Engineer: The target is an Hpt domain-containing protein, possibly just one domain of it: MQDISPTVDFPYLEGFAAGDFVVIDAVLGLFCEQAQIWMALLETDGDQWIDAVHTIKGAARGIGAFPLGEACERAEAVGPAGIGAVRRALDAALLEVEAYRQGLAVRQA

The starting nanobody, numbered sequentially along its chain, is: QVQLQESGGGLVQPGGSLRLSCAASGTVFKFAERGWYRQAPGKERELVASIDVQGSTNYAESVEGRFTISRDNVKNTLYLQMNSLKPEDTAMYYCRDDFTSSWGQGTQVTVSS

Predicted structure:
């Protein structure tokens, strides 16, 4: 059964930001910038993934990427076995965020 | 870059109260889960309390019922109300922005007779 939850709930984000698309673009831009750091941290040996997963969870819930937040919460509970799901959910969220931001920048076409 | 400034620490007697504040810069404050952490000498830094963007809170077992985390998205400020303080609560207290993994410089809380 397919999960009907969106990868990023943009209507939620738009409501939370009271329709301020300048702020929305700013926070989504920060998400994209931080995601590069997070991806690297998720691939390191040792325990650096723990703090990264906690951080990604908070950011995901902040922008409405709730499936990513759930993947992070699961990884906190099960340990390194959950990191793959976090990476996949993060990649999916990034694609949606990038597409959304491109739509904000386009005035026509 | 997010800047965090803690305040409100100090010396108190056992059973006393303190209210910590963490002022945050920028318009993204309300989009981040926030937390208070503490580090006693010779110990690892530990989570004390967190609050998510929906206002849902989580507490370490050692402080539950005594500490209350809250946030003010208008003032971009995170709070920790600490009641019934014990000597074991003595530590440097830090706020953290979970969106950027940013930390404040800390505020010292000392509970002693």

Analyst: Every structure and binding outcome here comes from a model's prediction, and none is measured.

Engineer: What happens to binding when the binder carries V28I/Q54W?

Analyst: It probably improves, and the pair becomes the baseline. The starting design has no reliable pose. Now Ile28 in CDR1 packs against target Val27 and Leu30, while Trp54 in CDR2 hydrogen-bonds to target Tyr12 and rests on Arg61 and Phe66. Both add nonpolar surface, which plausibly helps, but their contributions can't be separated.

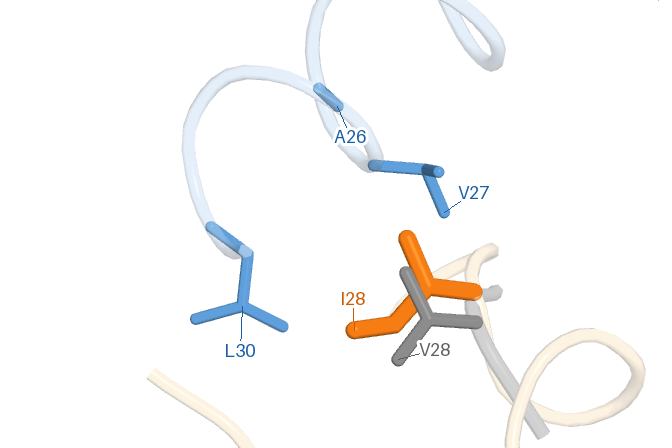
V28I beside target Ala26, Val27 and Leu30, with the old side chain gray, the new one orange and the target's residues blue. Dashes in these pictures mark polar contacts in a single prediction; the text goes by what most predictions agree on, which may be fewer bonds.

Engineer: Is D98W/S101R a tighter or a looser binder than the baseline?

Analyst: Neither; predicted affinity is about the same, so the baseline stays. In CDR3, Trp98 only grazes the target, as Asp98 does. Arg101 reaches further than serine, packing on target Leu41 and Thr55 and forming a salt bridge with Asp51. However, binder Arg96 loses its hydrogen bond to target Thr55, so gains and losses may cancel.

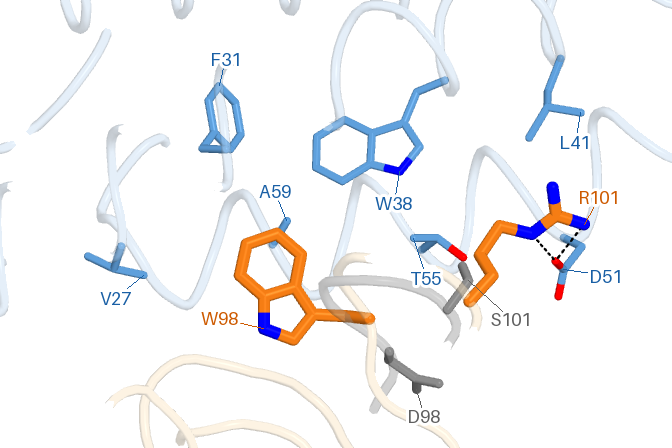
D98W/S101R near target Leu41, Asp51 and Thr55.

Engineer: Is binding enhanced by F31V/F99D?

Analyst: No, it is predicted to be greatly diminished, with no dependable pose. In the baseline, CDR1's Phe31 packs on target Leu13, Phe16, Ala17, Val23 and Val27, and CDR3's Phe99 on target Leu30, Phe31, Ala59 and Ile63. Valine fills less space and aspartate brings charge to a hydrophobic patch; either could be responsible.

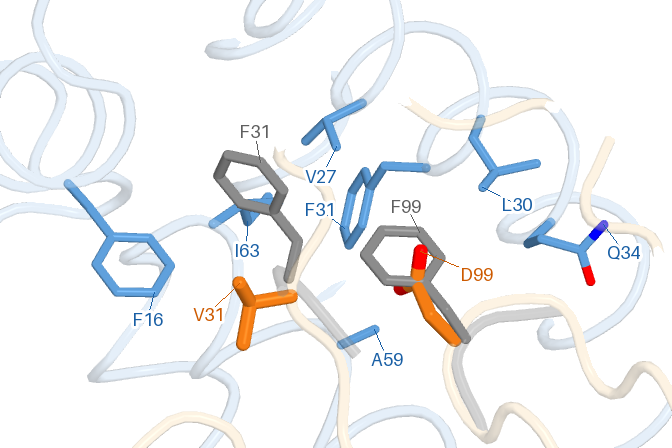
F31V/F99D laid onto the baseline pose, near target Phe16, Val27, Leu30 and Ile63.

Engineer: Does K30N/F31N enhance binding?

Analyst: No, it sharply reduces predicted binding, and the model cannot place the binder with confidence. Lys30 in CDR1 normally lies against target Phe16 and hydrogen-bonds to its backbone. Short, polar asparagines probably replace neither that reach nor the nonpolar ring of binder Phe31.

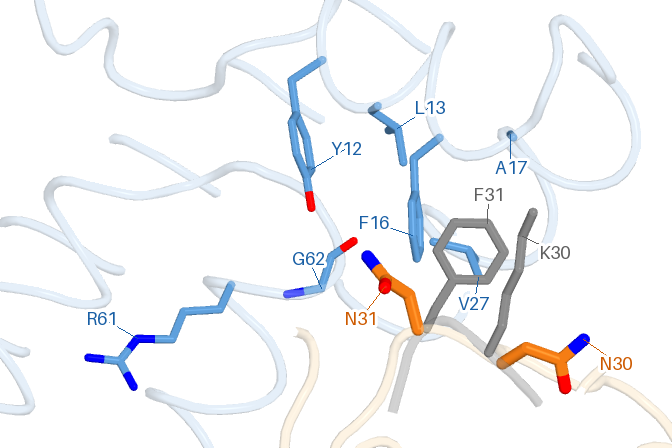
K30N/F31N laid onto the baseline pose, near target Leu13, Phe16 and Ala17.

Engineer: Does V53R retain less affinity than the baseline?

Analyst: Yes, far less in the prediction, and the pose becomes uncertain. Val53 in CDR2 sits against target Gly62. A long, charged arginine may not fit so close to the helix, and target Arg61 could repel it.

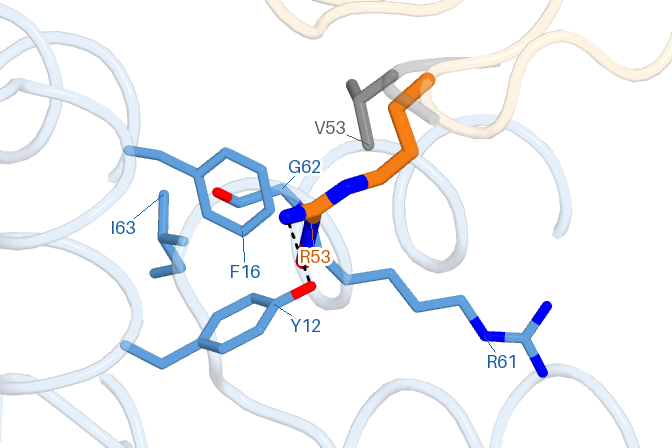
V53R near target Arg61 and Gly62.

Engineer: What does T27D do to binding?

Analyst: Binding probably stays level, and the swap is not kept. Threonine and aspartate at this CDR1 position both just brush target Val23, which suggests an edge site that tolerates charge.

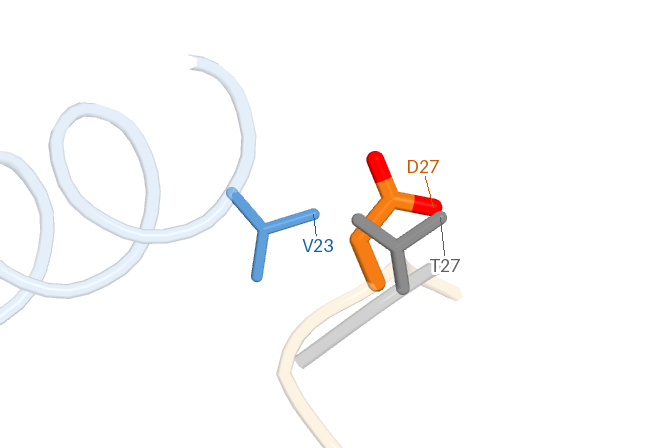
T27D beside target Val23.

Engineer: Is I28F/W54E tighter or looser?

Analyst: Much looser, by prediction, with no trustworthy pose. Phenylalanine may be too bulky where binder Ile28 meets target Val27 and Leu30. Glutamate might pair with target Arg61, but lacks the broad ring that Trp54 lays against it and Phe66. Either swap could explain the loss.

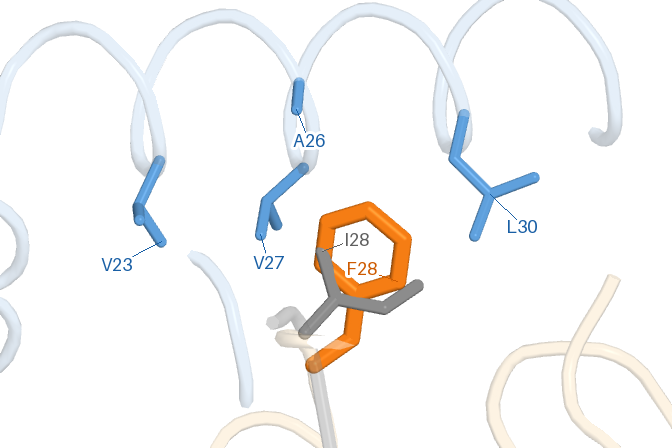
I28F near target Val23, Val27 and Leu30.

Engineer: Is binding strengthened by R96Y/F99W?

Analyst: No, it is expected to weaken greatly, and no clear pose emerges. Arg96 in CDR3 has a salt bridge with target Asp51 and a hydrogen bond to Thr55, and tyrosine lacks its charge. Tryptophan may also overfill the space that binder Phe99 occupies.

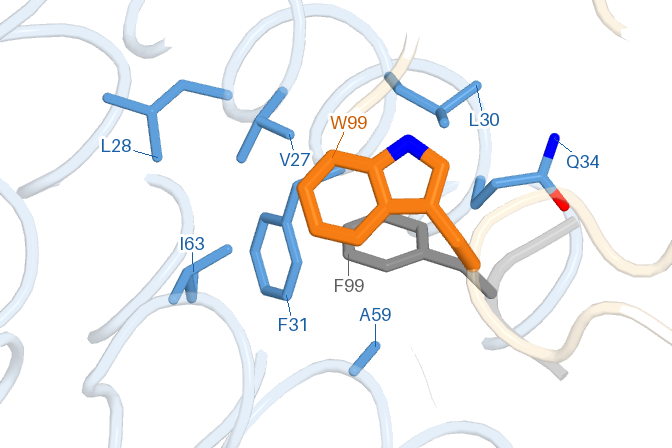
F99W laid onto the baseline pose, near target Leu30, Phe31, Ala59 and Ile63.

Engineer: Does R34M enhance binding?

Analyst: Yes, it enhances predicted binding and joins the baseline. Neither arginine nor methionine at this CDR1 position steadily touches the target, so contacts don't explain the gain. An effect on the loop's shape is one possibility.

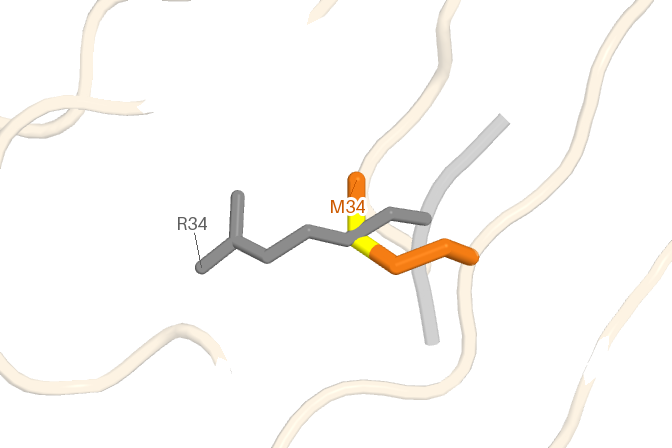
R34M, with no target residue close enough to be drawn.

Engineer: Does F99M retain less affinity than that baseline?

Analyst: Yes, it is predicted to retain less. Binder Phe99 now spans target Val27, Leu30, Phe31, Ala59 and Ile63, whereas methionine keeps only Ala59. Binder Thr100 also loses its packing on target Leu30. Hydrophobicity alone seems insufficient without the ring's shape.

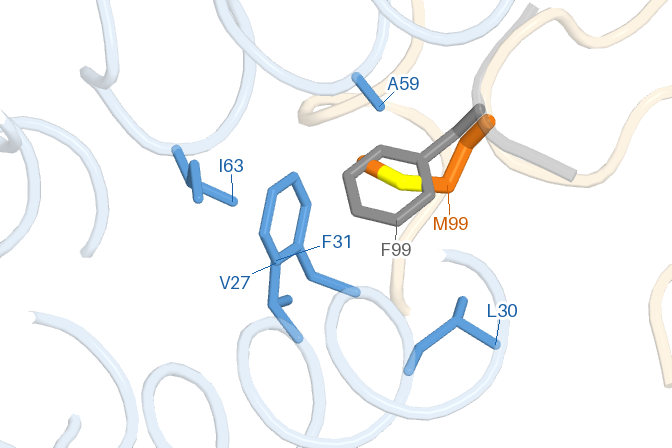
F99M among target Val27, Leu30, Phe31, Ala59 and Ile63.

Engineer: What happens to binding with I28L/F99Y?

Analyst: It probably deteriorates a great deal. Leu28 still touches target Val27 but loses Leu30. Tyr99 keeps the phenylalanine's packing partners and adds a hydrogen bond to the backbone of target Val27. That bond may not repay the cost of burying a hydroxyl, though the leucine could share the blame.

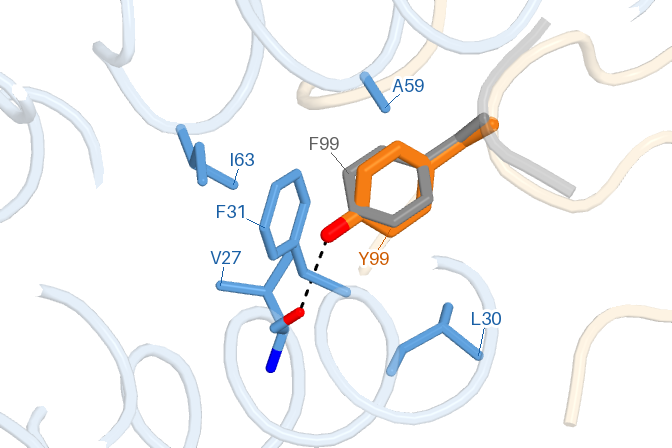
F99Y near target Val27, Leu30, Phe31 and Ile63.

Engineer: Is D98H/F99L a tighter or a looser binder?

Analyst: Looser, according to the model. His98 packs on target Thr55, giving up the hydrogen bond that Asp98 makes to target His54 in this baseline. Leu99 only skims target Val27, Leu30, Gln34 and Ala59. Binder Ser101 gains a hydrogen bond to target Gln34, but that apparently cannot offset the losses.

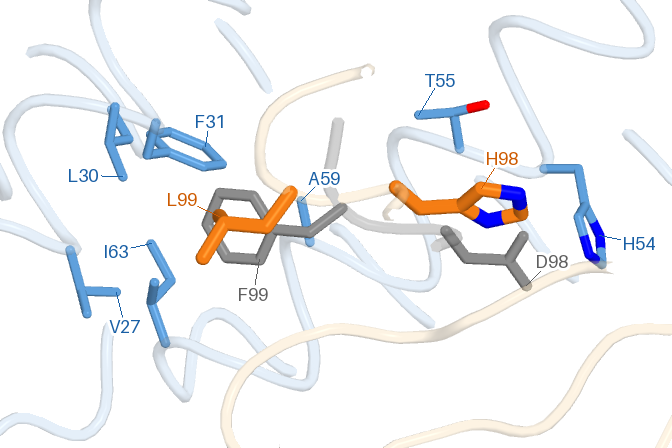
D98H/F99L near target Leu30, His54, Thr55 and Ala59.

Engineer: Is binding enhanced by R96Q/F99I?

Analyst: No, computed binding is greatly diminished, without a settled pose. Glutamine cannot form binder Arg96's salt bridge with target Asp51, and branched isoleucine probably covers the hydrophobic patch less well than a flat ring. This trial cannot tell which matters more.

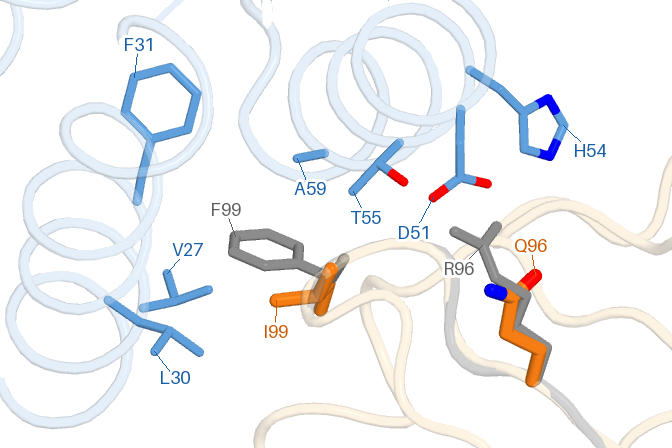
R96Q/F99I laid onto the baseline pose, near target Leu30, Phe31, Asp51 and Thr55.

Engineer: Does K30P enhance binding?

Analyst: No, it reduces predicted binding severely and leaves no reliable pose. Proline cannot reproduce the side-chain packing and hydrogen bonding of binder Lys30 at target Phe16. Its constrained backbone may also displace the neighbouring binder Phe31.

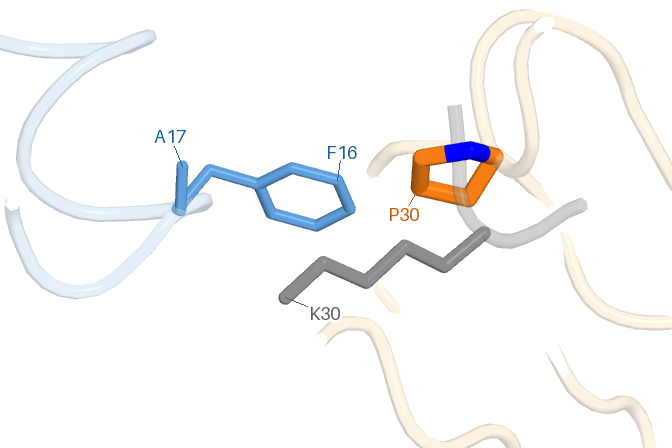
K30P beside target Phe16 and Ala17.

Engineer: Does F31N/V53I retain less affinity?

Analyst: Yes, far less is expected, and the placement is again uncertain. Binder Val53 only lightly touches target Tyr12, Phe16, Arg61 and Gly62 here. Isoleucine is a modest change, so I suspect the loss of binder Phe31 from its hydrophobic patch, although that swap is not isolated.

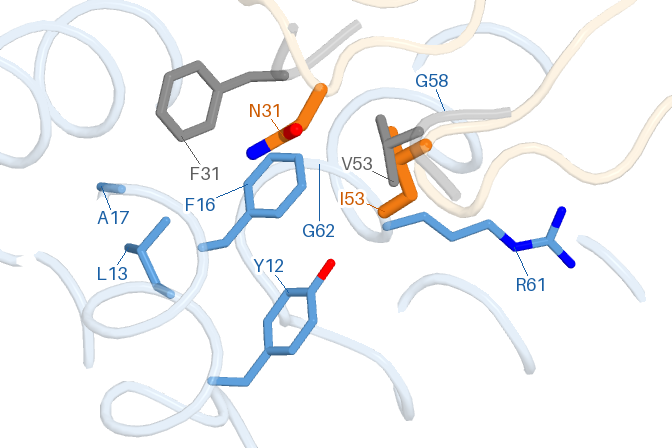
F31N/V53I laid onto the baseline pose, near target Leu13, Phe16, Arg61 and Gly62.

Engineer: What does R96K/F99H do to binding?

Analyst: Binding probably deteriorates badly, with no convincing pose. Lysine keeps the positive charge near target Asp51, though with different geometry. Histidine keeps a ring, but a smaller, polar one that probably suits target Leu30, Phe31 and Ile63 poorly.

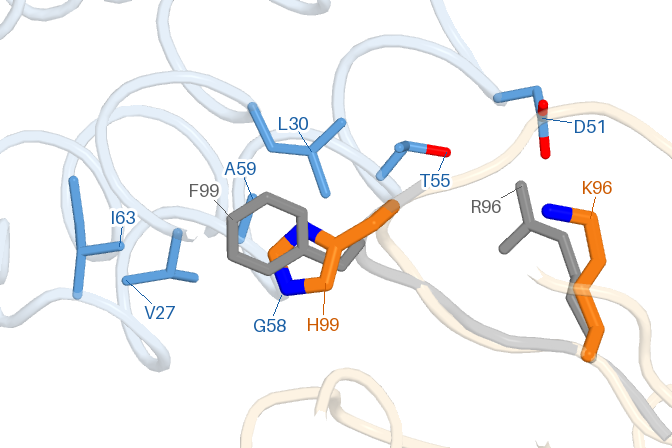
R96K/F99H laid onto the baseline pose, near target Leu30, Asp51, Thr55 and Ile63.

Engineer: Is T27D/R96M tighter or looser than the baseline?

Analyst: Tighter, in the prediction, and both swaps are carried forward. Asp27 packs on target Val23, where threonine has no steady contact. Met96 gives up the salt bridge to target Asp51 and the hydrogen bond to Thr55. Binder Asp98 now bonds to that threonine instead, and Phe99 trades target Ile63 for Gln34.

T27D alone is neutral on an earlier baseline, which hints at R96M or the combination. The salt bridge appears dispensable, so the earlier losses with position 96 swaps may owe more to replacing binder Phe99.

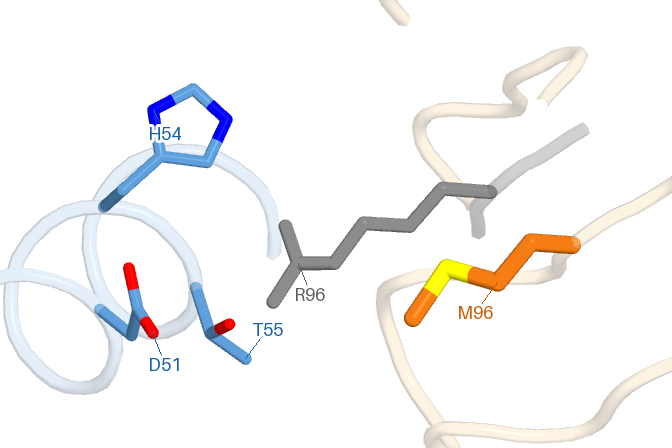
R96M near target Asp51, His54 and Thr55.

Engineer: Is binding enhanced by F99Y on its own?

Analyst: No, it is predicted to fall steeply, and the pose is no longer dependable. Binder Phe99 lies against target Val27, Leu30, Phe31, Gln34 and Ala59. Tyrosine adds only a hydroxyl, suggesting that this site has little tolerance for extra length or polarity at the ring's tip.

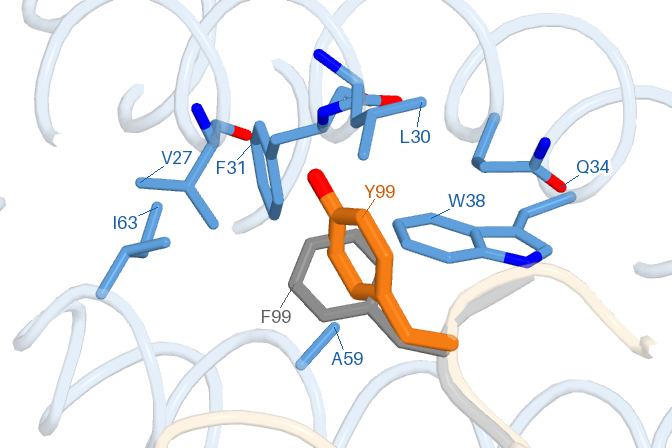
F99Y laid onto the baseline pose, near target Val27, Leu30, Phe31 and Gln34.

Engineer: Does K30M/W54R enhance binding?

Analyst: No, it greatly reduces modelled binding. Met30 still packs on target Phe16 but loses the hydrogen bond to its backbone. Arg54 merely grazes target Tyr12, losing tryptophan's hydrogen bond and its packing on Arg61 and Phe66. CDR3 gains some contacts while CDR1 and CDR2 shed others, and neither swap can be singled out.

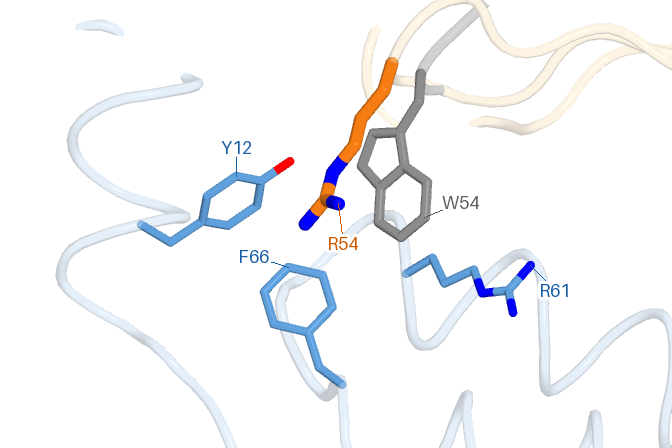
W54R near target Tyr12, Arg61 and Phe66.

Engineer: Which design comes out best overall?

Analyst: The one carrying T27D/V28I/R34M/Q54W/R96M. It is predicted to bind far better than the start, with moderate confidence in the interface: QVQLQESGGGLVQPGGSLRLSCAASGDIFKFAEMGWYRQAPGKERELVASIDVWGSTNYAESVEGRFTISRDNVKNTLYLQMNSLKPEDTAMYYCMDDFTSSWGQGTQVTVSS

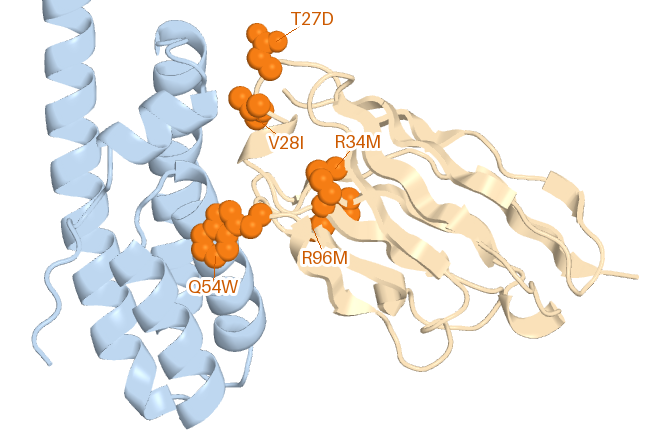
The whole final complex, with the target pale blue, the binder pale orange and the side chains that differ from the start as orange spheres.

Engineer: What does this target want from a binder?

Analyst: The predictions favor closely fitted nonpolar side chains on its helices. Binder Phe99 covers target Val27, Leu30, Phe31, Gln34 and Ala59, and every variant replacing it fares worse. Binder Phe31 covers target Leu13, Phe16, Ala17, Val23 and Val27, with Ile28 alongside on Val27 and Leu30. In CDR2, they favor a compact Val53 against target Gly62 and a broad Trp54 by Tyr12, Arg61 and Phe66. The evidence for binder positions 28, 31 and 54 comes only from paired swaps.

Around that core, the favored design has hydrogen bonds from binder Lys30 to target Phe16's backbone, Glu33 to His54, and Asp98 to Thr55. It also has methionines in place of arginines at binder positions 34 and 96, neither steadily touching the target.

The predictions argue against shrinking either phenylalanine or making it polar, and against proline at binder position 30 or arginine at 53. They also give no reason to prize an extra salt bridge or hydrogen bond above the hydrophobic fit.